Researcher: A glutamate stands out at this site, on a target strand whose backbone is open to pairing with a binder. The target is an NlpC/P60 domain-containing protein from Sphingomonadaceae: MTRGERVAAAAMGVVGAPFRLHGRDPASGLDCVGVVALALRAGGHEGPVPGGYALRCGSATAYRKCWGGLAAADGALPGDVLLCRVGPGQLHLGVRTALGLVHADAGLRRVVERPGALPWPLVAAWRLGDS

The starting design, our initial template, is a 63-residue minibinder: MNLEDYLVSEERKGGRWMKVFRDPRDPNYFIIRYKTAKGERLAHVAKEELDWAMREIRKRLEQ

Modelled complex:
Amino acid sequence: MTRGERVAAAAMGVVGAPFRLHGRDPASGLDCVGVVALALRAGGHEGPVPGGYALRCGSATAYRKCWGGLAAADGALPGDVLLCRVGPGQLHLGVRTALGLVHADAGLRRVVERPGALPWPLVAAWRLGDS
Amino acid sequence: MNLEDYLVSEERKGGRWMKVFRDPRDPNYFIIRYKTAKGERLAHVAKEELDWAMREIRKRLEQ
């Protein structure tokens, strides 16, 4: 199992967890940053994960430079971290999975799997290296 | 709002199951709740991808 596959599996493992803004614990809730942070740790990432504040301000530039230990990617492989534009000035994170993505959905108040095509334009993606 | 009022499909095989609901917030989407050996899961699916997504999830019910 690659590190990316471990990342995707961990994201799938928290599907159904409650949504909570700033949440980092699946029992009490996760936001989109929390899902990515948890999944990356399962893949062996020990570095920082950028906070969610820039997502609400629409600044993709901060996220392009803050992912120590990850390489830029195309978002096509399980475990890729996906940065999507969900509205004017609004960015969102998810984890690429075999069928689509996993993300924390504030409207559904849950972490959900979203099978199929990405529902939002992809701005950038990153991949945890195998070494 | 009671999601069971939006149920459009249910499949069961032993302790495993899949329930498909129309999303009450958006008529172009469906919500799938399903149970595998690994526990209960939740998917949000665009209408155009529903049949494909159900087939893929059904495979997981058989694992």

Modeller: That is the target's Glu113, which pairs with the backbone of the binder's Leu42 and His44. Every structure and change in binding here comes from prediction, with nothing measured at the bench.

Researcher: What does F21Y+H44W+W52Y+E56I do?

Modeller: It is predicted to destabilize the complex greatly, leaving no reliable binding mode. In the template, His44 meets the target's Leu108, and the helix residues Trp52 and Glu56 cover its Leu99; Phe21 makes no steady contact. Tryptophan may crowd the paired strands, but no replacement can be singled out.

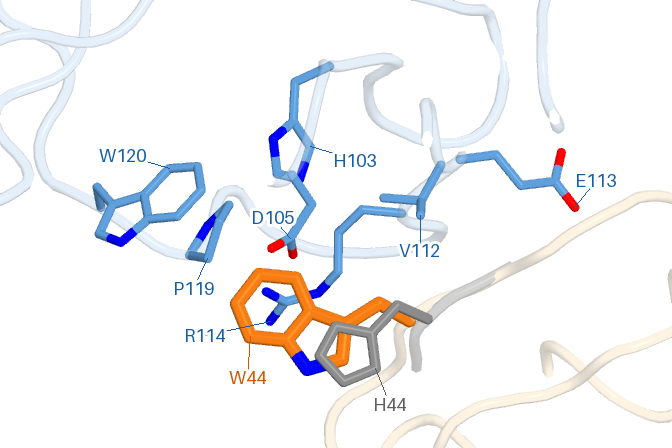
H44W near the target's Asp105, Glu113 and Arg114, with the old side chain gray, the new one orange and target residues blue. These views use one predicted model apiece and draw its polar contacts as dashes; the text follows the consensus of the predictions, so the two can differ.

Researcher: And R25K+Y34F+E56Q+R60M?

Modeller: Strong destabilization is predicted, and the binder's position becomes uncertain. Phenylalanine lacks the hydroxyl that Tyr34 offers the target's Glu113, and methionine cannot keep Arg60's salt bridge to it. Losing those polar partners may contribute.

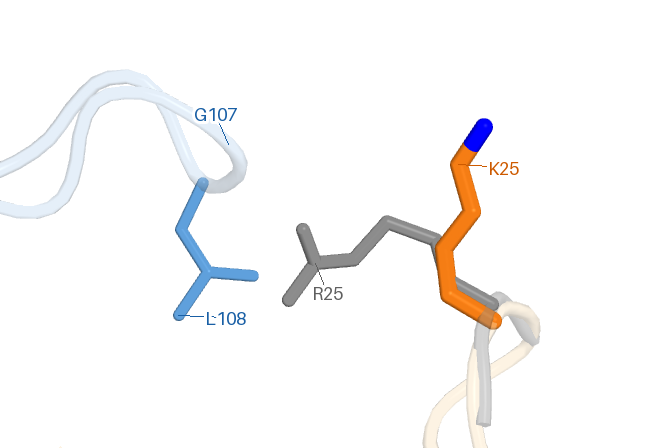
R25K, overlaid on the template's pose, beside the target's Gly107 and Leu108.

Researcher: What about R25Q+Y34K+A43V+E56D?

Modeller: The model expects a much less stable complex and cannot place the binder. The loop residue Arg25 normally rests on the target's Leu108, and Glu56 on its Leu99. Their shorter substitutes might reach these leucines poorly.

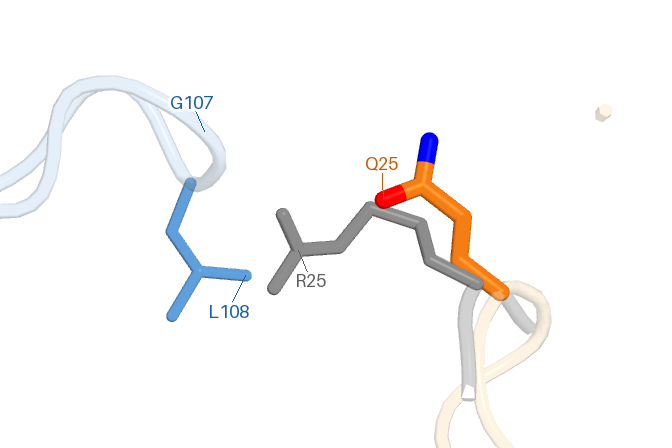
R25Q, superimposed on the template's pose, near the target's Gly107 and Leu108.

Researcher: How does R41I+A43H fare?

Modeller: It is predicted to destabilize the complex severely, with no dependable arrangement. On the pairing strand, Arg41 grazes the target's Met12 and Val15, while Ala43 sits against its Pro115. Histidine may be too large for alanine's space.

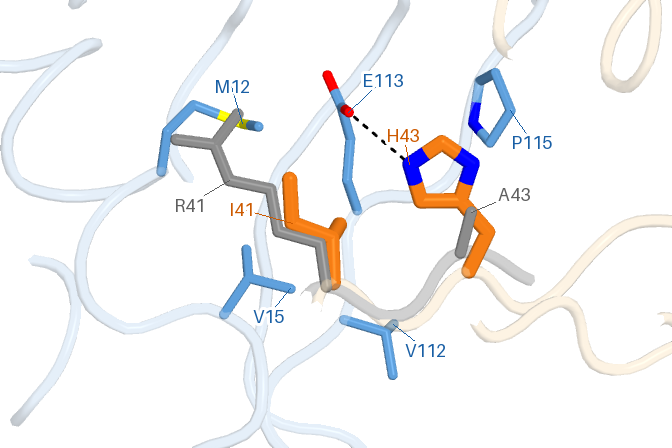
R41I+A43H with the target's Met12, Val15, Glu113 and Pro115.

Researcher: And V45I+E49Q?

Modeller: These conservative replacements are predicted to destabilize it sharply, and docking becomes unreliable. The template's Val45 touches the target's Pro115, and Glu49 hydrogen-bonds to its Ala117 backbone. Glutamine can hydrogen-bond too, so isoleucine's extra bulk is a suspect, though an unproven one.

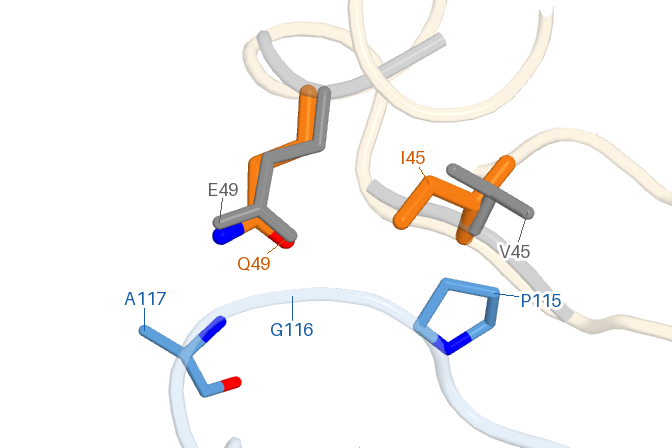
V45I+E49Q beside the target's Pro115, Gly116 and Ala117.

Researcher: What happens with L42I+A43L+A53Q+E56Q?

Modeller: A large destabilization is predicted, without a credible pose. Leu42 ordinarily lies over the target's Arg110 and Val112, while Ala43 and Ala53 flank its Pro115. Enlarging both alanines could push the binder off that ring.

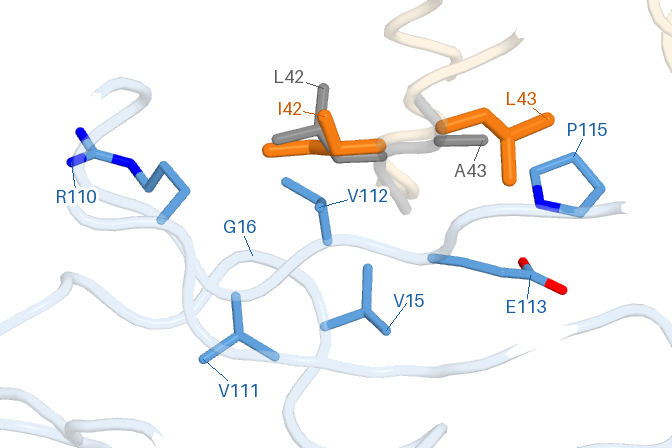
L42I+A43L near the target's Arg110, Val112 and Pro115.

Researcher: How about R25F+V45W?

Modeller: The complex is predicted to be heavily destabilized, its geometry unresolved. Aromatic rings replace a flexible arginine at the target's Leu108 and a compact valine at its Pro115. Either could be too bulky, however well they suit nonpolar surfaces in general.

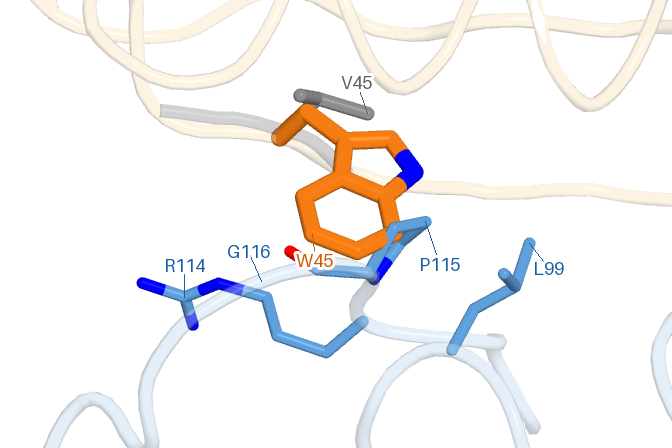
V45W, laid onto the template's pose, with the target's Leu99, Arg114 and Pro115.

Researcher: And R25W+R41M+E49L+E56F?

Modeller: Predicted stability drops steeply, and no trustworthy structure emerges. Charged binder residues all become hydrophobic, and leucine cannot make Glu49's side-chain hydrogen bond to the target's Ala117. The cause remains unclear.

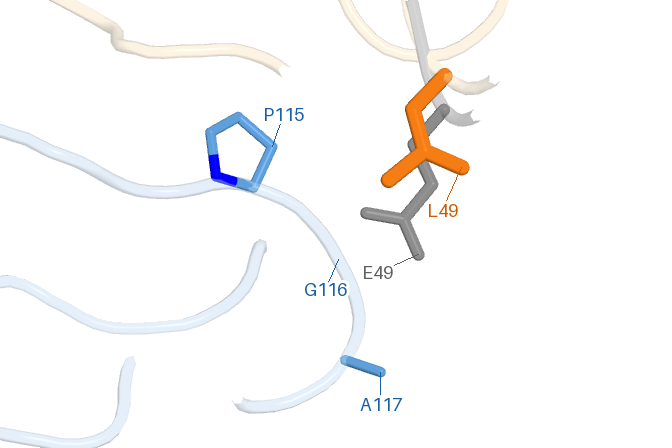
E49L next to the target's Pro115, Gly116 and Ala117.

Researcher: What does E49I+W52I give?

Modeller: It is predicted to destabilize the complex. Ile49 touches the target's Pro115 but gives up the bond to Ala117. Ile52 makes no steady contact, whereas Trp52 spans the target's Leu99, Pro115 and Gly116. The binder's Ala43 and Ala53 also leave Pro115, suggesting that the broad indole helps seat this region.

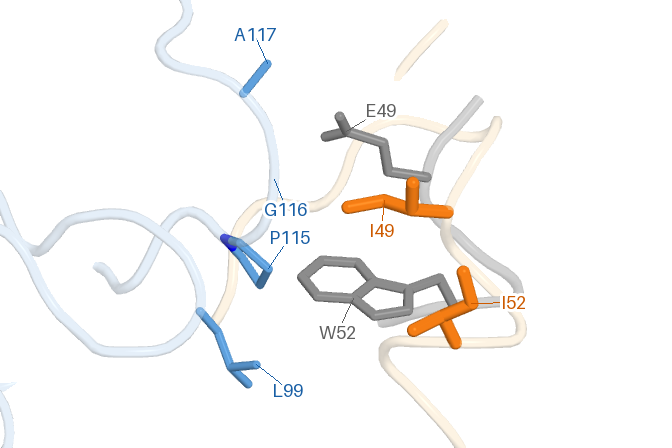
E49I+W52I facing the target's Leu99, Pro115, Gly116 and Ala117.

Researcher: And R33E+L42V?

Modeller: This variant is predicted to stabilize the complex and becomes the template. Arg33 has no steady target contact, but Glu33 forms a salt bridge with the target's Arg110. Val42 loses leucine's contact with Arg110 while keeping Val112 and the backbone pairing. Charge complementarity and valine's preference for strands could both help.

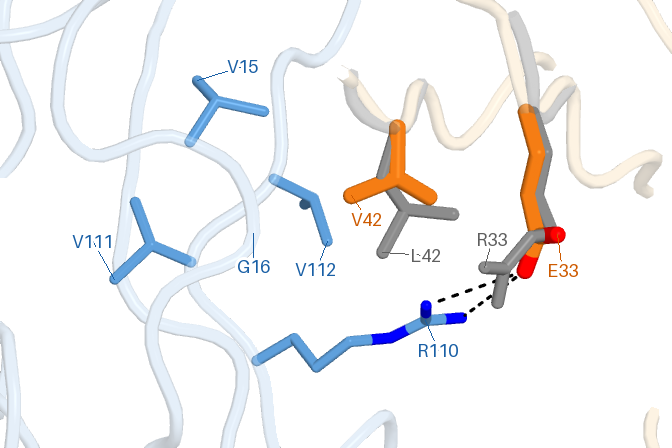
R33E+L42V by the target's Arg110, Val111 and Val112.

Researcher: What about I31V+R41K+A53V+E56K?

Modeller: Stabilization is predicted, so these replacements are carried forward too. Val31 settles against the target's Leu108, which isoleucine only brushes. Lys41 trades arginine's contact with the target's Met12 for a hydrogen bond to the Gly13 backbone, while staying on Val15. Val53 and Lys56 retain the target's Pro115 and Leu99, respectively. Val42 now reaches its Arg110, although Tyr34's bond to Glu113 and Arg25's to Gly107 disappear. The credit cannot be divided among the replacements.

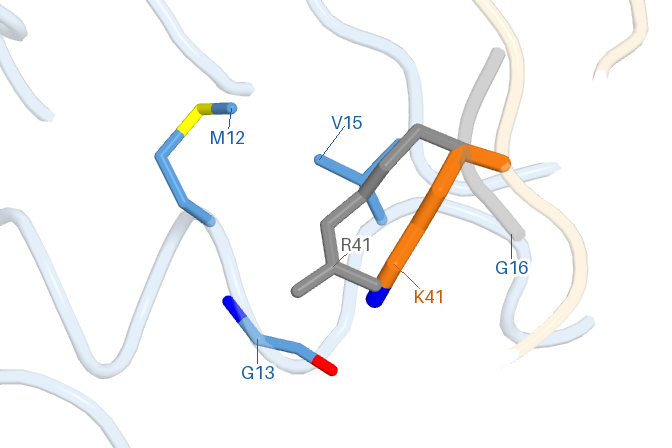
R41K with the target's Met12, Gly13, Val15 and Gly16.

Researcher: How does K41R+E49M compare?

Modeller: It is predicted to destabilize the complex greatly. Arg41 keeps the target's Val15 but loses the Gly13 bond. Met49 lies closer against its Pro115 and Gly116 than glutamate does, while Trp52 leaves Pro115 and Arg60's salt bridge breaks. Regaining Tyr34's bond to the target's Glu113 apparently cannot compensate.

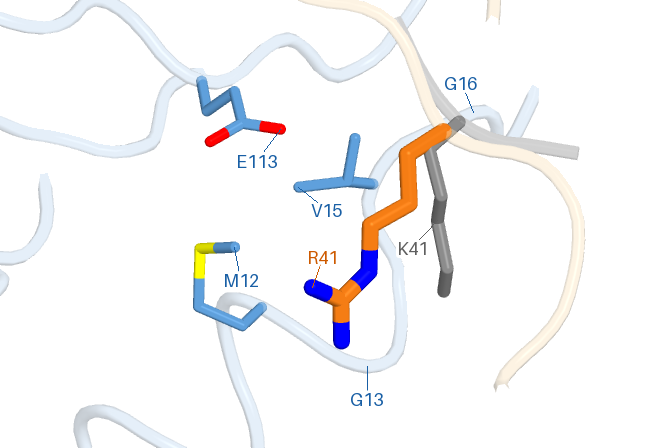
K41R near the target's Met12, Gly13 and Val15.

Researcher: And R25M+Y29I+E40P+E49Q?

Modeller: Major destabilization is predicted, with the binder's placement in doubt. Isoleucine cannot reproduce Tyr29's hydrogen bond to the target's Arg114. Glu40 only skims the target's Val15 and Gly16, but proline there could distort the pairing strand.

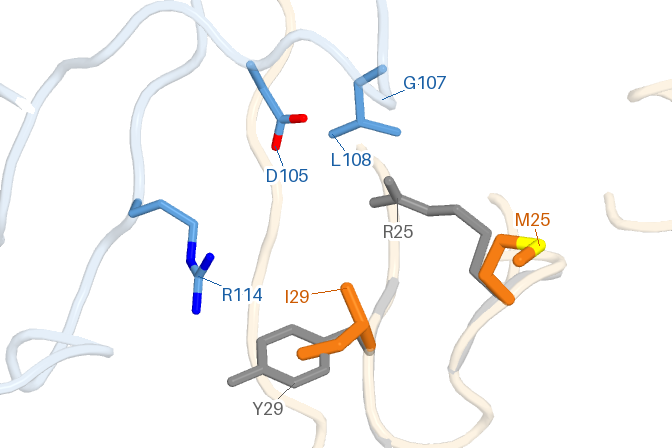
R25M+Y29I, overlaid on the template's pose, near the target's Gly107, Leu108 and Arg114.

Researcher: What comes of Y34W+V42L?

Modeller: The complex is predicted to be strongly destabilized. Yet Trp34 grazes the target's Glu113 as tyrosine does, Leu42 keeps valine's partners, and His44 gains a hydrogen bond to the target's Arg114. The contacts do not explain this result.

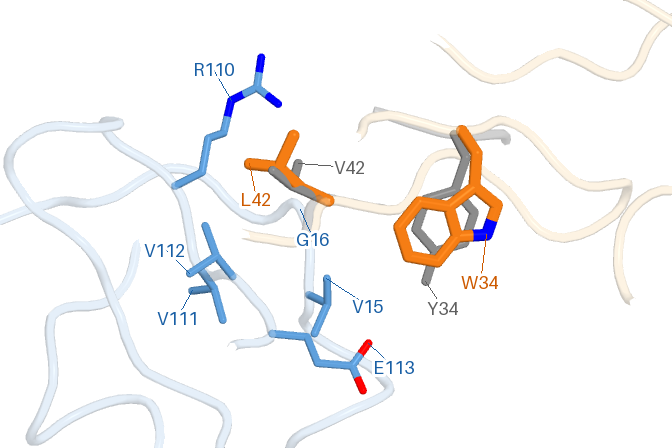
Y34W+V42L beside the target's Arg110, Val112 and Glu113.

Researcher: And V31A+Y34W+E40D+A43W?

Modeller: The prediction is a large destabilization. Trp43 hydrogen-bonds to the target's Glu113 and covers Pro115, but Ala31 no longer reaches its Leu108 and Trp34 has no steady partner. Asp40 remains peripheral. The binder also loses contact with the target's Val15 and Leu99, so local gains may come at the expense of the wider fit.

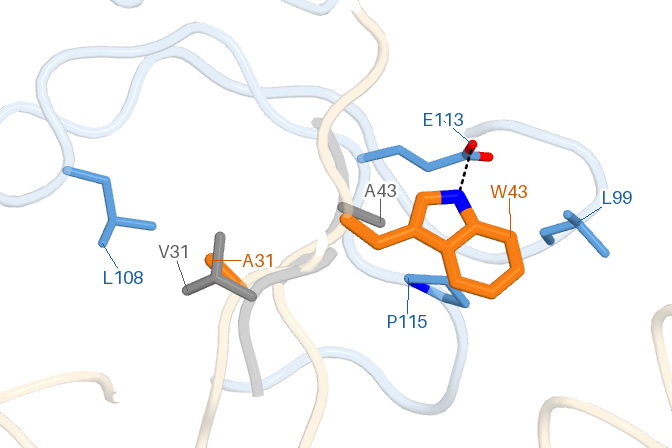
V31A+A43W with the target's Leu99, Leu108, Glu113 and Pro115.

Researcher: How about R25M+K41Y+V42L+V53A?

Modeller: It is predicted to destabilize the complex. Met25 loses arginine's hold on the target's Gly107 and Leu108. Tyr41 lies against its Met12 and Val15 without lysine's bond to Gly13. Leu42 and Ala53 keep the existing partners, so the other replacements are the more visible suspects.

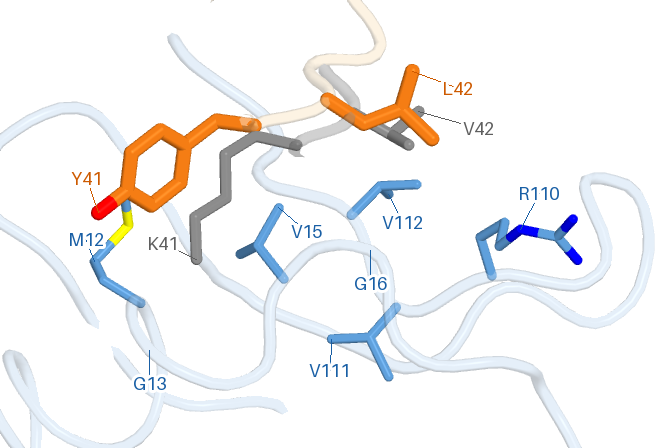
K41Y+V42L near the target's Met12, Gly13, Val15 and Val112.

Researcher: And E40R+V42F+K56E+R60N?

Modeller: Severe destabilization is predicted, with no convincing binding mode. Asparagine cannot sustain Arg60's salt bridge to the target's Glu113, and phenylalanine may overfill Val42's place against the target strand.

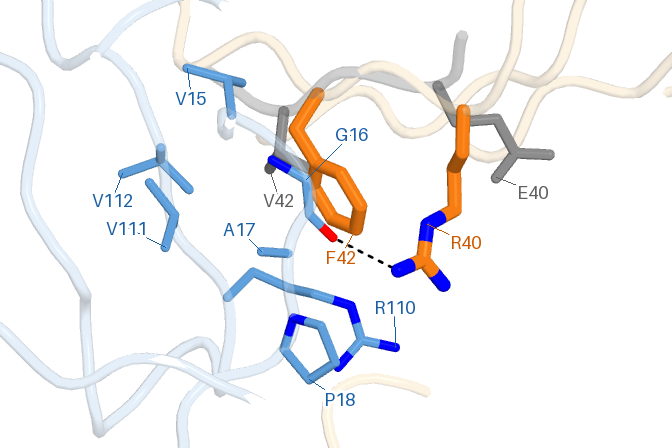
E40R+V42F by the target's Val15, Gly16, Arg110 and Val112.

Researcher: What does R25Y+V42F do?

Modeller: It is predicted to destabilize the complex sharply, again leaving the pose uncertain. Tyrosine replaces arginine at the target's Gly107 and Leu108. Both variants with Phe42 fare poorly, consistent with limited room beside the target's Val112, though neither isolates it.

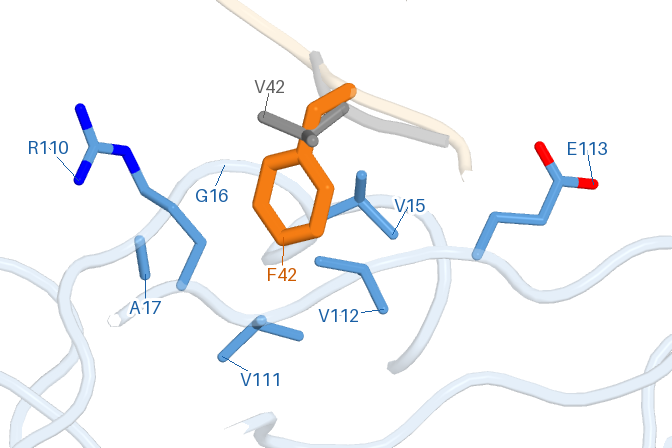
V42F, superimposed on the template's pose, near the target's Arg110, Val112 and Glu113.

Researcher: And H44D+E49Q?

Modeller: Predicted stability is essentially unchanged, and the template stays. Asp44 keeps histidine's backbone pairing and adds a salt bridge to the target's Arg114, but also approaches its negatively charged Asp105. Attraction and repulsion may cancel. Gln49, like glutamate, only skirts the target's Pro115 to Ala117.

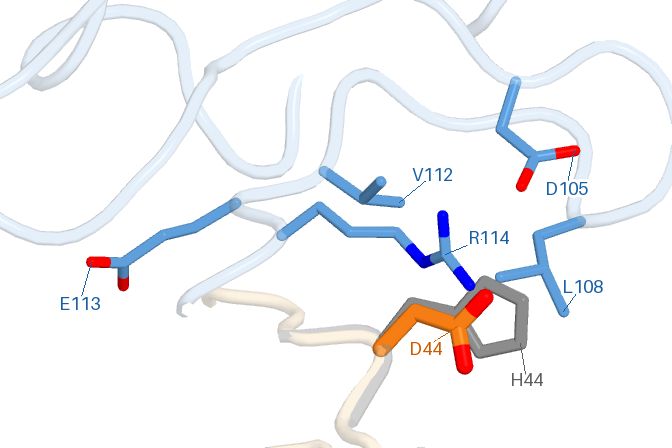
H44D with the target's Asp105, Leu108 and Arg114.

Researcher: Which design is best overall?

Modeller: The one carrying I31V+R33E+R41K+L42V+A53V+E56K. It is predicted to form a far more stable complex than the starting design, with a confidently modelled interface: MNLEDYLVSEERKGGRWMKVFRDPRDPNYFVIEYKTAKGEKVAHVAKEELDWVMRKIRKRLEQ

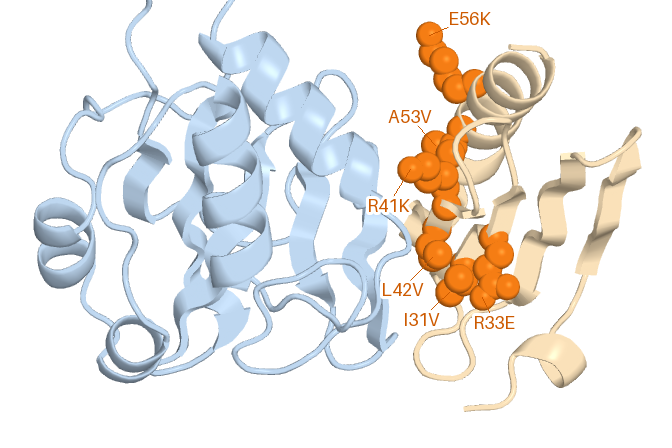
The final complex, with the target pale blue, the binder pale orange and side chains that differ from the start as orange spheres.

Researcher: What does this target want from a binder?

Modeller: The predictions favor a strand whose positions 42 and 44 pair with the backbone of the target's Glu113, with compact valine at 42 and histidine or aspartate at 44. Along the binder's sheet, they favor Lys41 reaching the target's Gly13, Val31 against its Leu108, Tyr29 bonding to its Arg114, and an acidic residue at 33 near its Arg110. The loop's Arg25 adds contact at Leu108.

On the helix, they favor broad Trp52 across the target's Leu99 and Pro115, with Val53 and Lys56 alongside and Arg60 complementing its Glu113. They disfavor enlarging binder positions 42 through 45, shrinking Trp52, or exchanging polar partners for hydrophobic bulk. Because the replacements all come in groups, these preferences at individual positions remain inferences.